User: The target is a bacterial DUF4926 domain-containing protein: MFKELDIAVLRRDVPEHDLKSGDIGAIVHCYDVGEMYEVEFVDAGGKTVALLTLGAADIRAMDGSEILHVRGLEKAAA

The starting antibody Fv, numbered sequentially along each chain, is: VH: QVQLVQSGAEVKKPGSSVKVSCKASGGTFSNYAISWVRQAPGQGLEWMGGIFVSRSYTNYAQKFQGRVTITADESTSTAYMELSSLRSEDTAVYYCARGEGPRSPLEFWGQGTLVTVSS VL: DIVMTQSPDSLAVSLGERATINCKSSQSVYDTSININFLAWYQQKPGQPPKLLIYWASNRASGVPDRFSGSGSGTDFTLTISSLQAEDVAVYYCQQTYSYVSTFGQGTKVEIK

This is the structural model for those sequences.
């Protein structure tokens, strides 16, 4: 289960927001009903890319053996 | 126990601005999604905008875009709604209401603030 | 913005009879990834703020009597009062919270026939 301020890794693409599996968000709220979370995805400049309501099946915890990297939000390479 | 207490009634002239406060108690204020909803006399509910306090993430109804500003002050557990360029049709009761998150239903409501705009 | 349309605008029902209120959204308010319809129902009595009755289309809020139920999915939703009581005389509103820009229906006034 996730807690507020946990890092969450997206498990699926969300094309309408130019988000992809593996993108990192932060848990900003845990709902009382179900395993639902409000997850904020932020670009490097601090701008909210998306604020999404996601289920537990849509996200996973970051593994301590994973290396962080950056992904550009421009769609030219997709 | 979540409780929302709003500022008192106001009488305003056309063209001026009003700023209504909504002080929250109970729960953790940073976890609040505060919406502002107004109701003109004899009319229905009209959602104006909202703020997800911890992220200062705001959204406004198209009708009010450019005239409404919603803010929150975590140090005082108070949300504010400011409506500018007032007209007589802005006469209404203004409610603040709290949801668990930005897409949540509004479970707790303030008592309402009557704003009267008269020439 | 998503337009929410209620029907009827007003409704008169005999005590103990069923009252049915419909709400239609201009686009779907169902999120398939989490299986939630972002639709709420509120009751408002004169001089009072609205009170939450139903959230996510079919869940009763705390303290709401069993005679209130919500149903529907996608664009079409219904609030049912199975046995109308005198204290149920009020205006009822639906609200979508699917979009971060929320909207209410225009309201339905329920009266005793």
């Amino acid at each position: 289960m996730f807690k507020e301020l946990d890092i969450a890794v997206l498990r699926r693409d969300v094309p309408e927001h130019d988000l992809k599996s593996g993108d990192i968000g932060a848990i900003v709220h845990c709902y009382d009903v179900g395993e639902m979370y409000e997850v904020e995805f932020v670009d490097a400049g601090g701008k909210t890319v998306a604020l999404l309501t996601l289920g537990a099946a849509d996200i996973r915890a970051m593994d301590g053996s994973e290396i962080l990297h950056v992904r550009g939000l421009e769609k030219a390479a997709a | 126990q979540v409780q929302l207490v709003q500022s008192g009634a106001e009488v305003k002239k056309p063209g001026s601005s009003v700023k209504v406060s909504c002080k929250a108690s109970g729960g953790t204020f940073s976890n609040y999604a505060i919406s502002w909803v107004r109701q003109a006399p004899g009319q229905g509910l009209e959602w104006m905008g909202g703020i997800f306090v911890s992220r200062s993430y705001t959204n406004y109804a198209q009708k009010f875009q450019g005239r409404v500003t919603i803010t929150a002050d975590e140090s005082t557990s108070t949300a504010y709604m400011e409506l500018s360029s007032l007209r007589s049709e802005d006469t209404a009761v203004y409610y603040c209401a709290r949801g668990e998150g930005p897409r949540s239903p509004l479970e707790f409501w303030g008592q309402g603030t009557l704003v009267t705009v008269s020439s | 913005d998503i337009v929410m349309t209620q029907s009827p605008d007003s409704l008169a029902v005999s005590l103990g009879e069923r009252a049915t209120i419909n709400c239609k959204s201009s686009q779907s308010v169902y999120d398939t990834s989490i299986n939630i319809n972002f639709l709420a129902w509120y009751q408002q009595k004169p001089g009072q703020p609205p009170k939450l009755l139903i959230y996510w289309a079919s869940n009763r809020a705390s303290g709401v009597p069993d005679r209130f139920s919500g149903s529907g999915s996608g664009t079409d939703f219904t609030l049912t009062i199975s046995s109308l009581q005198a204290e149920d005389v009020a205006v009822y509103y639906c609200q979508q919270t699917y979009s971060y820009v929320s909207t209410f229906g225009q309201g339905t006034k329920v009266e005793i026939k």

Expert: All structures and binding changes here are computed, not measured, and reflect how a structure prediction model rates each variant's interface.

User: What happens with heavy tyrosine 57 to tryptophan and heavy glycine 101 to asparagine?

Expert: Predicted affinity is lower, so the starting design stays. In that design, heavy Tyr57 rests against target Thr48 and Leu51, while heavy Gly101 grazes target Tyr31. The mutant cannot be placed reliably. Both mutations add bulk, so crowding is possible at either site.

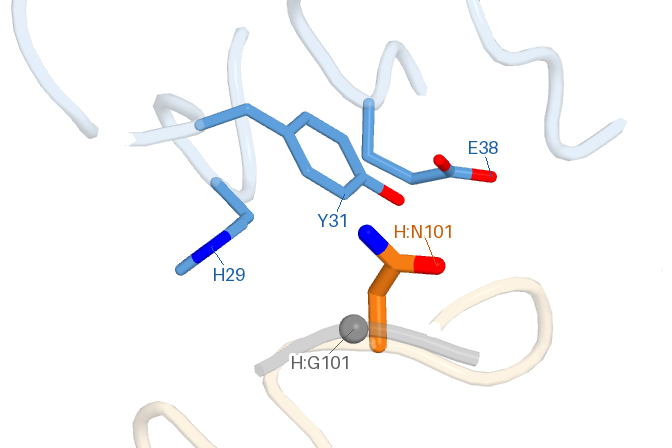
Heavy glycine 101 to asparagine is overlaid on the earlier pose, with the old residue gray, the new one orange and target His29, Tyr31 and Glu38 blue. These views use one predicted model apiece and draw its polar contacts as dashes; only those that persist from model to model count as bonds in the text.

User: How about heavy glutamate 100 to aspartate with light isoleucine 34 to leucine?

Expert: Computed binding goes up, making this the best design so far. The shorter heavy Asp100 keeps the hydrogen bonds to target His29 and the Asp32 backbone, and now lies against Asp32 despite their like charges. Light Leu34 retains target Met36 and adds Leu54, and the heavy Arg103 backbone gains a hydrogen bond to target Tyr31. The fit may be closer, though neither mutation can take the credit alone.

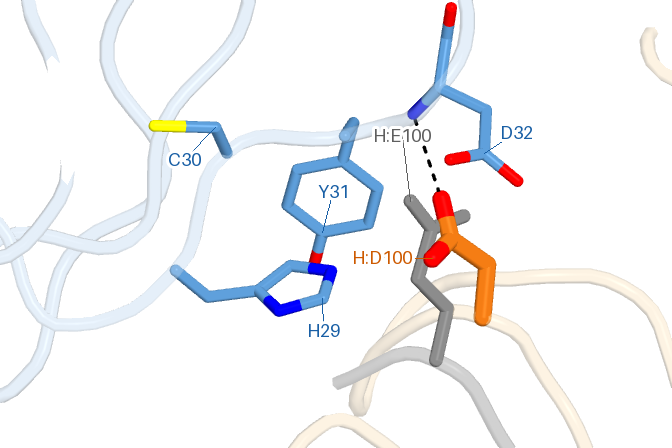
Heavy glutamate 100 to aspartate is shown beside target His29, Cys30, Tyr31 and Asp32.

User: And light serine 33 to alanine with light leucine 34 to threonine?

Expert: This mutant falls far behind in the prediction, and its binding position is uncertain. Alanine lacks the hydroxyl that light Ser33 offers target Asp58, and threonine probably covers target Met36 and Leu54 less well than leucine does.

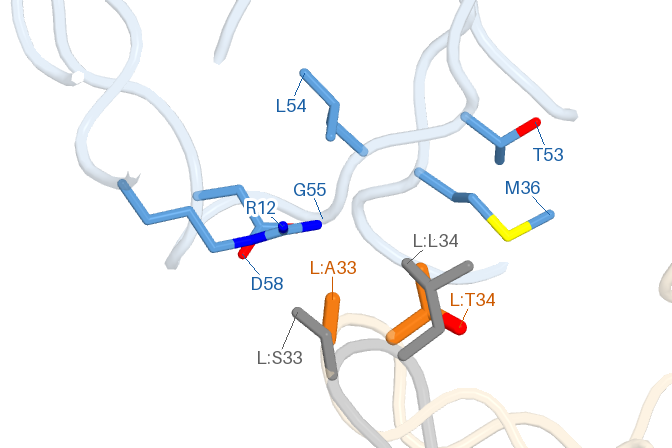
Light serine 33 to alanine and leucine 34 to threonine appear with target Arg12, Met36, Leu54 and Asp58.

User: What does heavy glycine 101 to aspartate do?

Expert: Predicted affinity is much lower. Heavy Gly101 only brushes target His29 and Tyr31, and no dependable complex emerges with aspartate. The loop may need glycine's small size or flexibility, and extra negative charge may suit this acidic surface poorly.

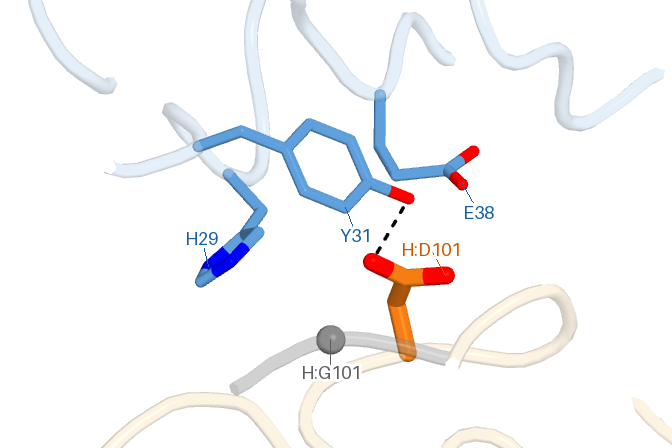
Heavy glycine 101 to aspartate is drawn with target His29, Tyr31 and Glu38.

User: What about heavy serine 104 to glutamine plus light leucine 34 to methionine?

Expert: Computed binding goes down. Heavy Ser104 makes only glancing contact with target Tyr31, whereas light Leu34 sits against target Met36 and Leu54. Both replacements are longer and more flexible, but without a trustworthy placement the cause stays open.

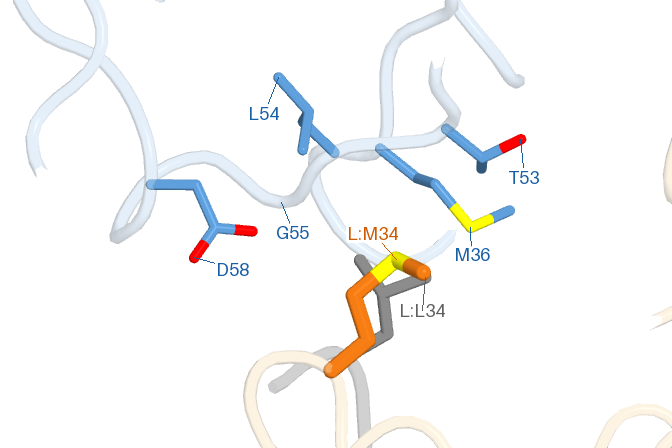
Light leucine 34 to methionine is shown near target Met36, Thr53, Leu54 and Gly55.

User: And light leucine 34 to glycine alone?

Expert: It comes out behind in the prediction, so leucine stays. Glycine merely skims target Gly34 and Met36, giving up leucine's hydrophobic packing. Hydrogen bonds also disappear between the heavy Asn31 backbone and target His29, and between heavy Asp100 and the target Asp32 backbone. This suggests that a side chain here helps seat both chains.

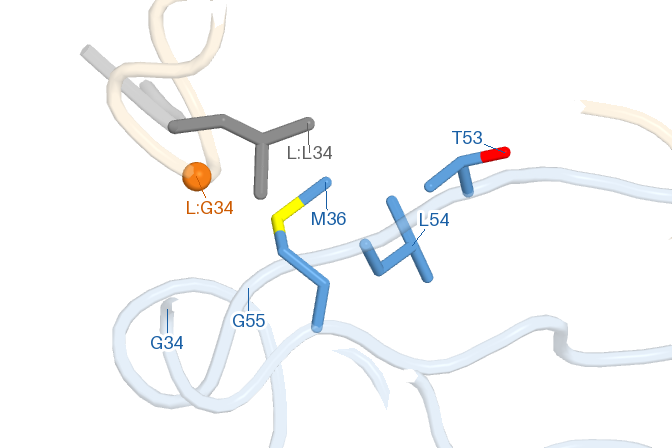
Light leucine 34 to glycine appears with target Gly34, Met36 and Leu54.

User: How do heavy proline 102 to aspartate and light serine 33 to lysine fare?

Expert: Computed binding drops sharply, with no reliable bound arrangement. Heavy Pro102 lies against target Glu38, where aspartate could be repelled and would also loosen the loop. Lysine might attract target Asp58, but may be too long to reproduce the hydrogen bond from light Ser33.

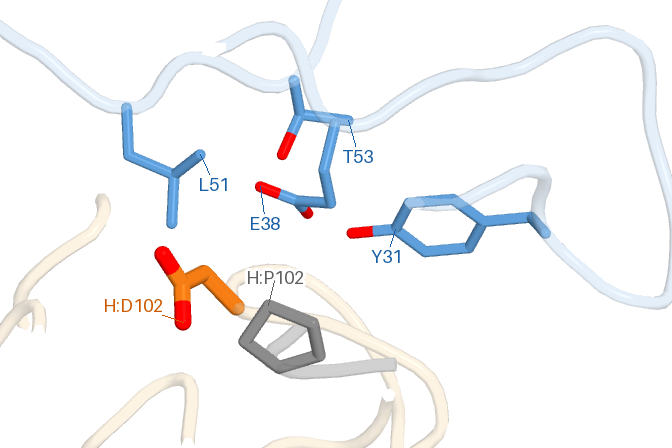
Heavy proline 102 to aspartate is drawn beside target Tyr31, Glu38, Leu51 and Thr53.

User: What comes of heavy arginine 103 to lysine?

Expert: Predicted affinity is higher, and this becomes the best design so far. Lysine keeps the positive charge, the backbone hydrogen bond to target Tyr31 and the packing against Thr53. Arginine's hydrogen bond to Thr53 goes, and light Leu34 and Ile36 lose their contacts with target Leu54 and Met36, respectively. The contacts do not explain the gain.

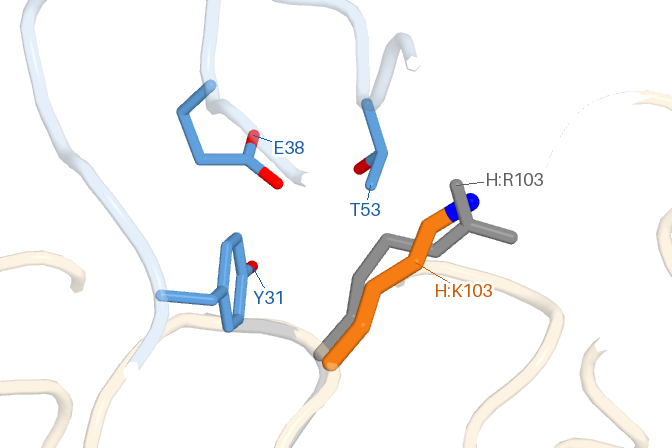
Heavy arginine 103 to lysine is shown with target Tyr31, Glu38 and Thr53.

User: Suppose the heavy chain takes asparagine 31 to lysine, tyrosine 57 to phenylalanine and aspartate 100 to asparagine?

Expert: The mutant comes out ahead in the prediction, and all three mutations carry forward. Heavy Lys31 keeps the backbone hydrogen bond to target His29, and heavy Phe57 still meets target Leu51. Heavy Asn100 preserves the hydrogen bonds to target His29 and Asp32 while removing a negative charge beside Asp32. Heavy Phe52 also gains contact with target Glu38, and light Leu34 with target Gly55. Reduced repulsion is a plausible reason, but the mutations are not tested separately.

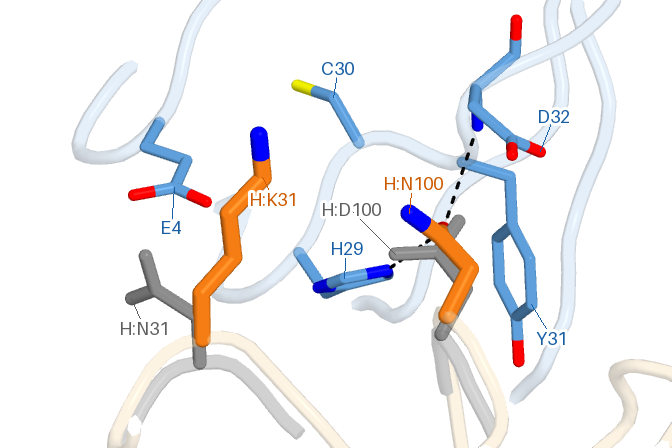
Heavy aspartate 100 to asparagine and asparagine 31 to lysine appear with target Glu4, His29, Tyr31 and Asp32.

User: What about heavy phenylalanine 52 to asparagine, glycine 101 to methionine and proline 102 to tyrosine?

Expert: Predicted affinity is far lower. Heavy Phe52 spans target Val28, His29, Glu38 and Leu51, of which asparagine keeps only Leu51. Heavy Met101 finds no consistent partner, and heavy Tyr102 trades proline's packing against target Glu38 for faint contact with Leu51 and Thr53. Heavy Arg55 and Phe57 gain some packing, but heavy Lys31 and Asn100 lose hydrogen bonds, suggesting that the loops shift.

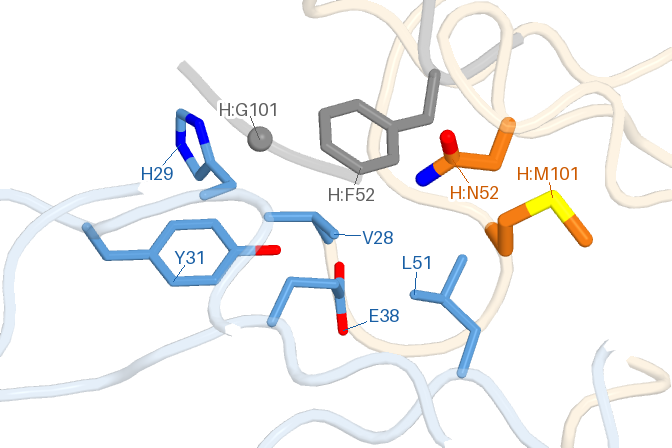
Heavy phenylalanine 52 to asparagine and glycine 101 to methionine are drawn with target Val28, His29, Tyr31, Glu38 and Leu51.

User: And heavy proline 102 to tyrosine with light serine 33 to asparagine and light tryptophan 56 to isoleucine?

Expert: Computed binding goes down steeply. Heavy Tyr102 leaves target Glu38, light Asn33 loses serine's hydrogen bond to target Asp58, and light Ile56 hardly reaches target Val33, where tryptophan's broad ring covers both Val33 and Met36. Heavy Phe52 also loses target Glu38 and Leu51. New packing elsewhere apparently cannot compensate.

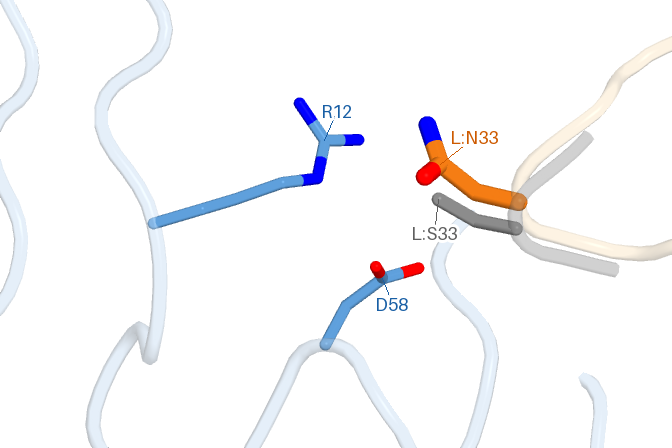
Light serine 33 to asparagine is shown near target Arg12 and Asp58.

User: What does light leucine 34 to isoleucine do by itself?

Expert: Predicted affinity is essentially unchanged, and leucine is retained. Isoleucine keeps target Met36 and exchanges Gly55 for Thr53 and Leu54, while light Trp56 loses its contact with Met36. Either branched hydrophobic residue seems to serve. That hints that heavy Asp100 drives the earlier paired gain, although the surrounding sequence now differs.

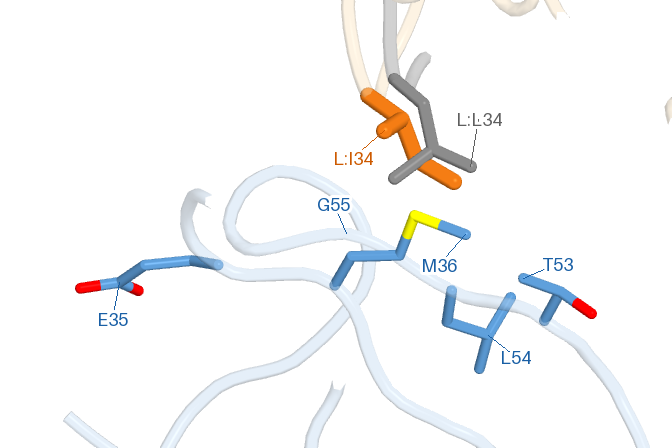
Light leucine 34 to isoleucine appears beside target Met36, Thr53, Leu54 and Gly55.

User: How about heavy lysine 31 to asparagine, phenylalanine 57 to tyrosine and lysine 103 to arginine?

Expert: Restoring these starting residues puts the mutant far behind in the prediction. Heavy Asn31 lacks the backbone hydrogen bond to target His29 here, while heavy Tyr57 keeps target Leu51 and heavy Arg103 regains its hydrogen bond to target Thr53. Heavy Phe52 loses target Glu38, and light Leu34 loses target Gly55. Since heavy Asn100 remains, it appears insufficient alone to sustain the gains.

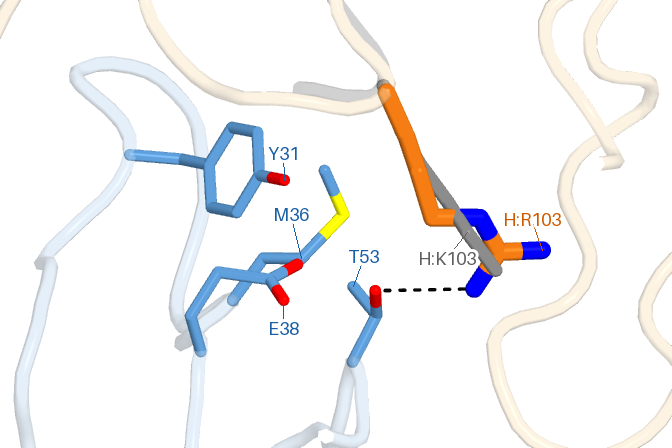
Heavy lysine 103 to arginine is drawn with target Tyr31, Met36, Glu38 and Thr53.

User: What follows from heavy arginine 55 to serine, proline 102 to histidine and lysine 103 to tyrosine?

Expert: Computed binding is greatly reduced, and the mutant's contacts are too uncertain to read. Serine cannot form the salt bridge that heavy Arg55 makes with target Glu40, and the other mutations put aromatic rings at positions facing target Glu38 and Thr53. Lost positive charge and altered loop shape could both contribute.

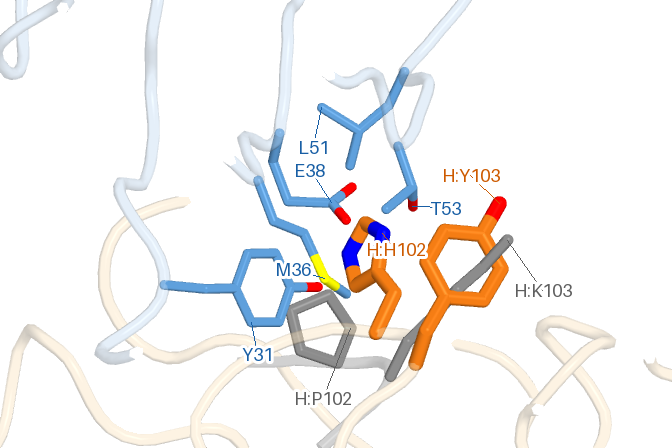
Heavy lysine 103 to tyrosine and proline 102 to histidine are overlaid on the earlier pose near target Tyr31, Glu38 and Thr53.

User: And heavy phenylalanine 52 to tryptophan?

Expert: Predicted affinity is much lower, even though tryptophan touches the same target residues. Heavy Asn100 gains a hydrogen bond to target Asp32, but it and heavy Lys31 lose hydrogen bonding to target His29, as does light Tyr100 to the target Thr53 backbone. The larger ring probably nudges its neighbours out of position.

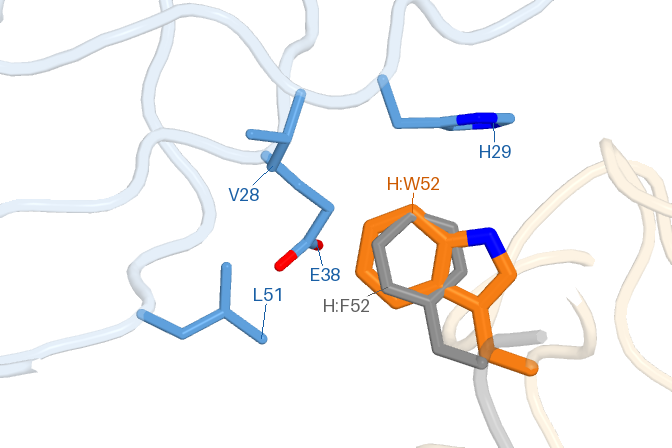
Heavy phenylalanine 52 to tryptophan is shown among target Val28, His29, Glu38 and Leu51.

User: What about heavy phenylalanine 52 to tyrosine, heavy asparagine 100 to lysine and light serine 33 to threonine?

Expert: The prediction places this mutant far behind. Heavy Tyr52 forms hydrogen bonds with target His29 and the Val28 backbone, but its packing shrinks to His29. Heavy Lys100 keeps only the backbone hydrogen bond to target His29, heavy Lys31 loses its own, and light Thr33 no longer bonds to target Asp58. The new polar contacts seem a poor exchange, though no single mutation can be blamed.

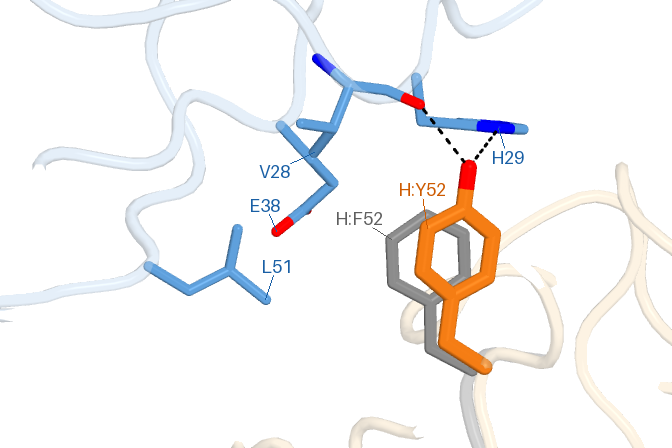
Heavy phenylalanine 52 to tyrosine appears with target Val28, His29, Glu38 and Leu51.

User: Which design is best overall?

Expert: The predictions favor this one: VH: QVQLVQSGAEVKKPGSSVKVSCKASGGTFSKYAISWVRQAPGQGLEWMGGIFVSRSFTNYAQKFQGRVTITADESTSTAYMELSSLRSEDTAVYYCARGNGPKSPLEFWGQGTLVTVSS VL: DIVMTQSPDSLAVSLGERATINCKSSQSVYDTSLNINFLAWYQQKPGQPPKLLIYWASNRASGVPDRFSGSGSGTDFTLTISSLQAEDVAVYYCQQTYSYVSTFGQGTKVEIK

It carries heavy asparagine 31 to lysine, tyrosine 57 to phenylalanine, glutamate 100 to asparagine and arginine 103 to lysine, plus light isoleucine 34 to leucine. Its predicted affinity is far higher than the starting design's, with moderate confidence in the modelled interface.

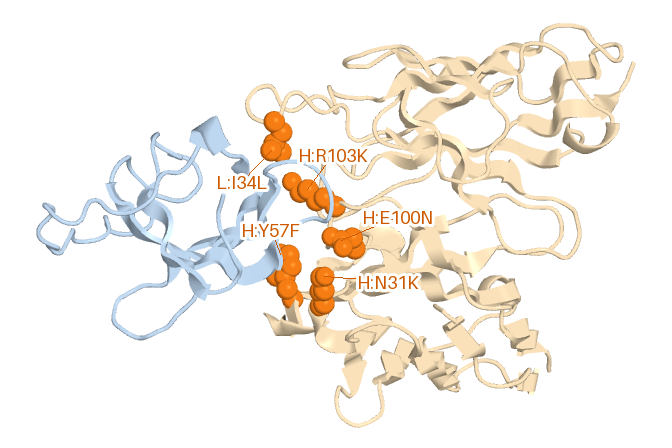
The whole final complex shows the target in pale blue, the binder in pale orange and the changed side chains as orange spheres.

User: What does this target want from a binder?

Expert: On the heavy chain, the predictions favor phenylalanine at 52 against target Val28, His29, Glu38 and Leu51, with heavy Phe57 also covering Leu51 and heavy Arg55 pairing with target Glu40. They favor a short, neutral hydrogen-bonding residue at heavy 100, facing target His29 and Asp32, followed by compact heavy Gly101 and Pro102. Lysine is preferred to arginine at heavy 103, while the support for heavy Lys31, Phe57 and Asn100 comes only from combined mutations.

On the light chain, they favor leucine or isoleucine at 34, joining Phe38 and Trp56 around target Met36. Light Ser33 supplies a hydroxyl for target Asp58, and light Tyr100, never mutated, bonds to target Glu38, Leu51 and Thr53.

The predictions disfavor tryptophan at heavy 52, aspartate at heavy 101 and glycine at light 34. Every mutant replacing heavy Pro102 or light Ser33 also falls far behind, though always alongside other mutations. Overall, they favor snug hydrophobic packing and preserved hydrogen bonds around target His29, with little negative charge facing the target's acidic residues.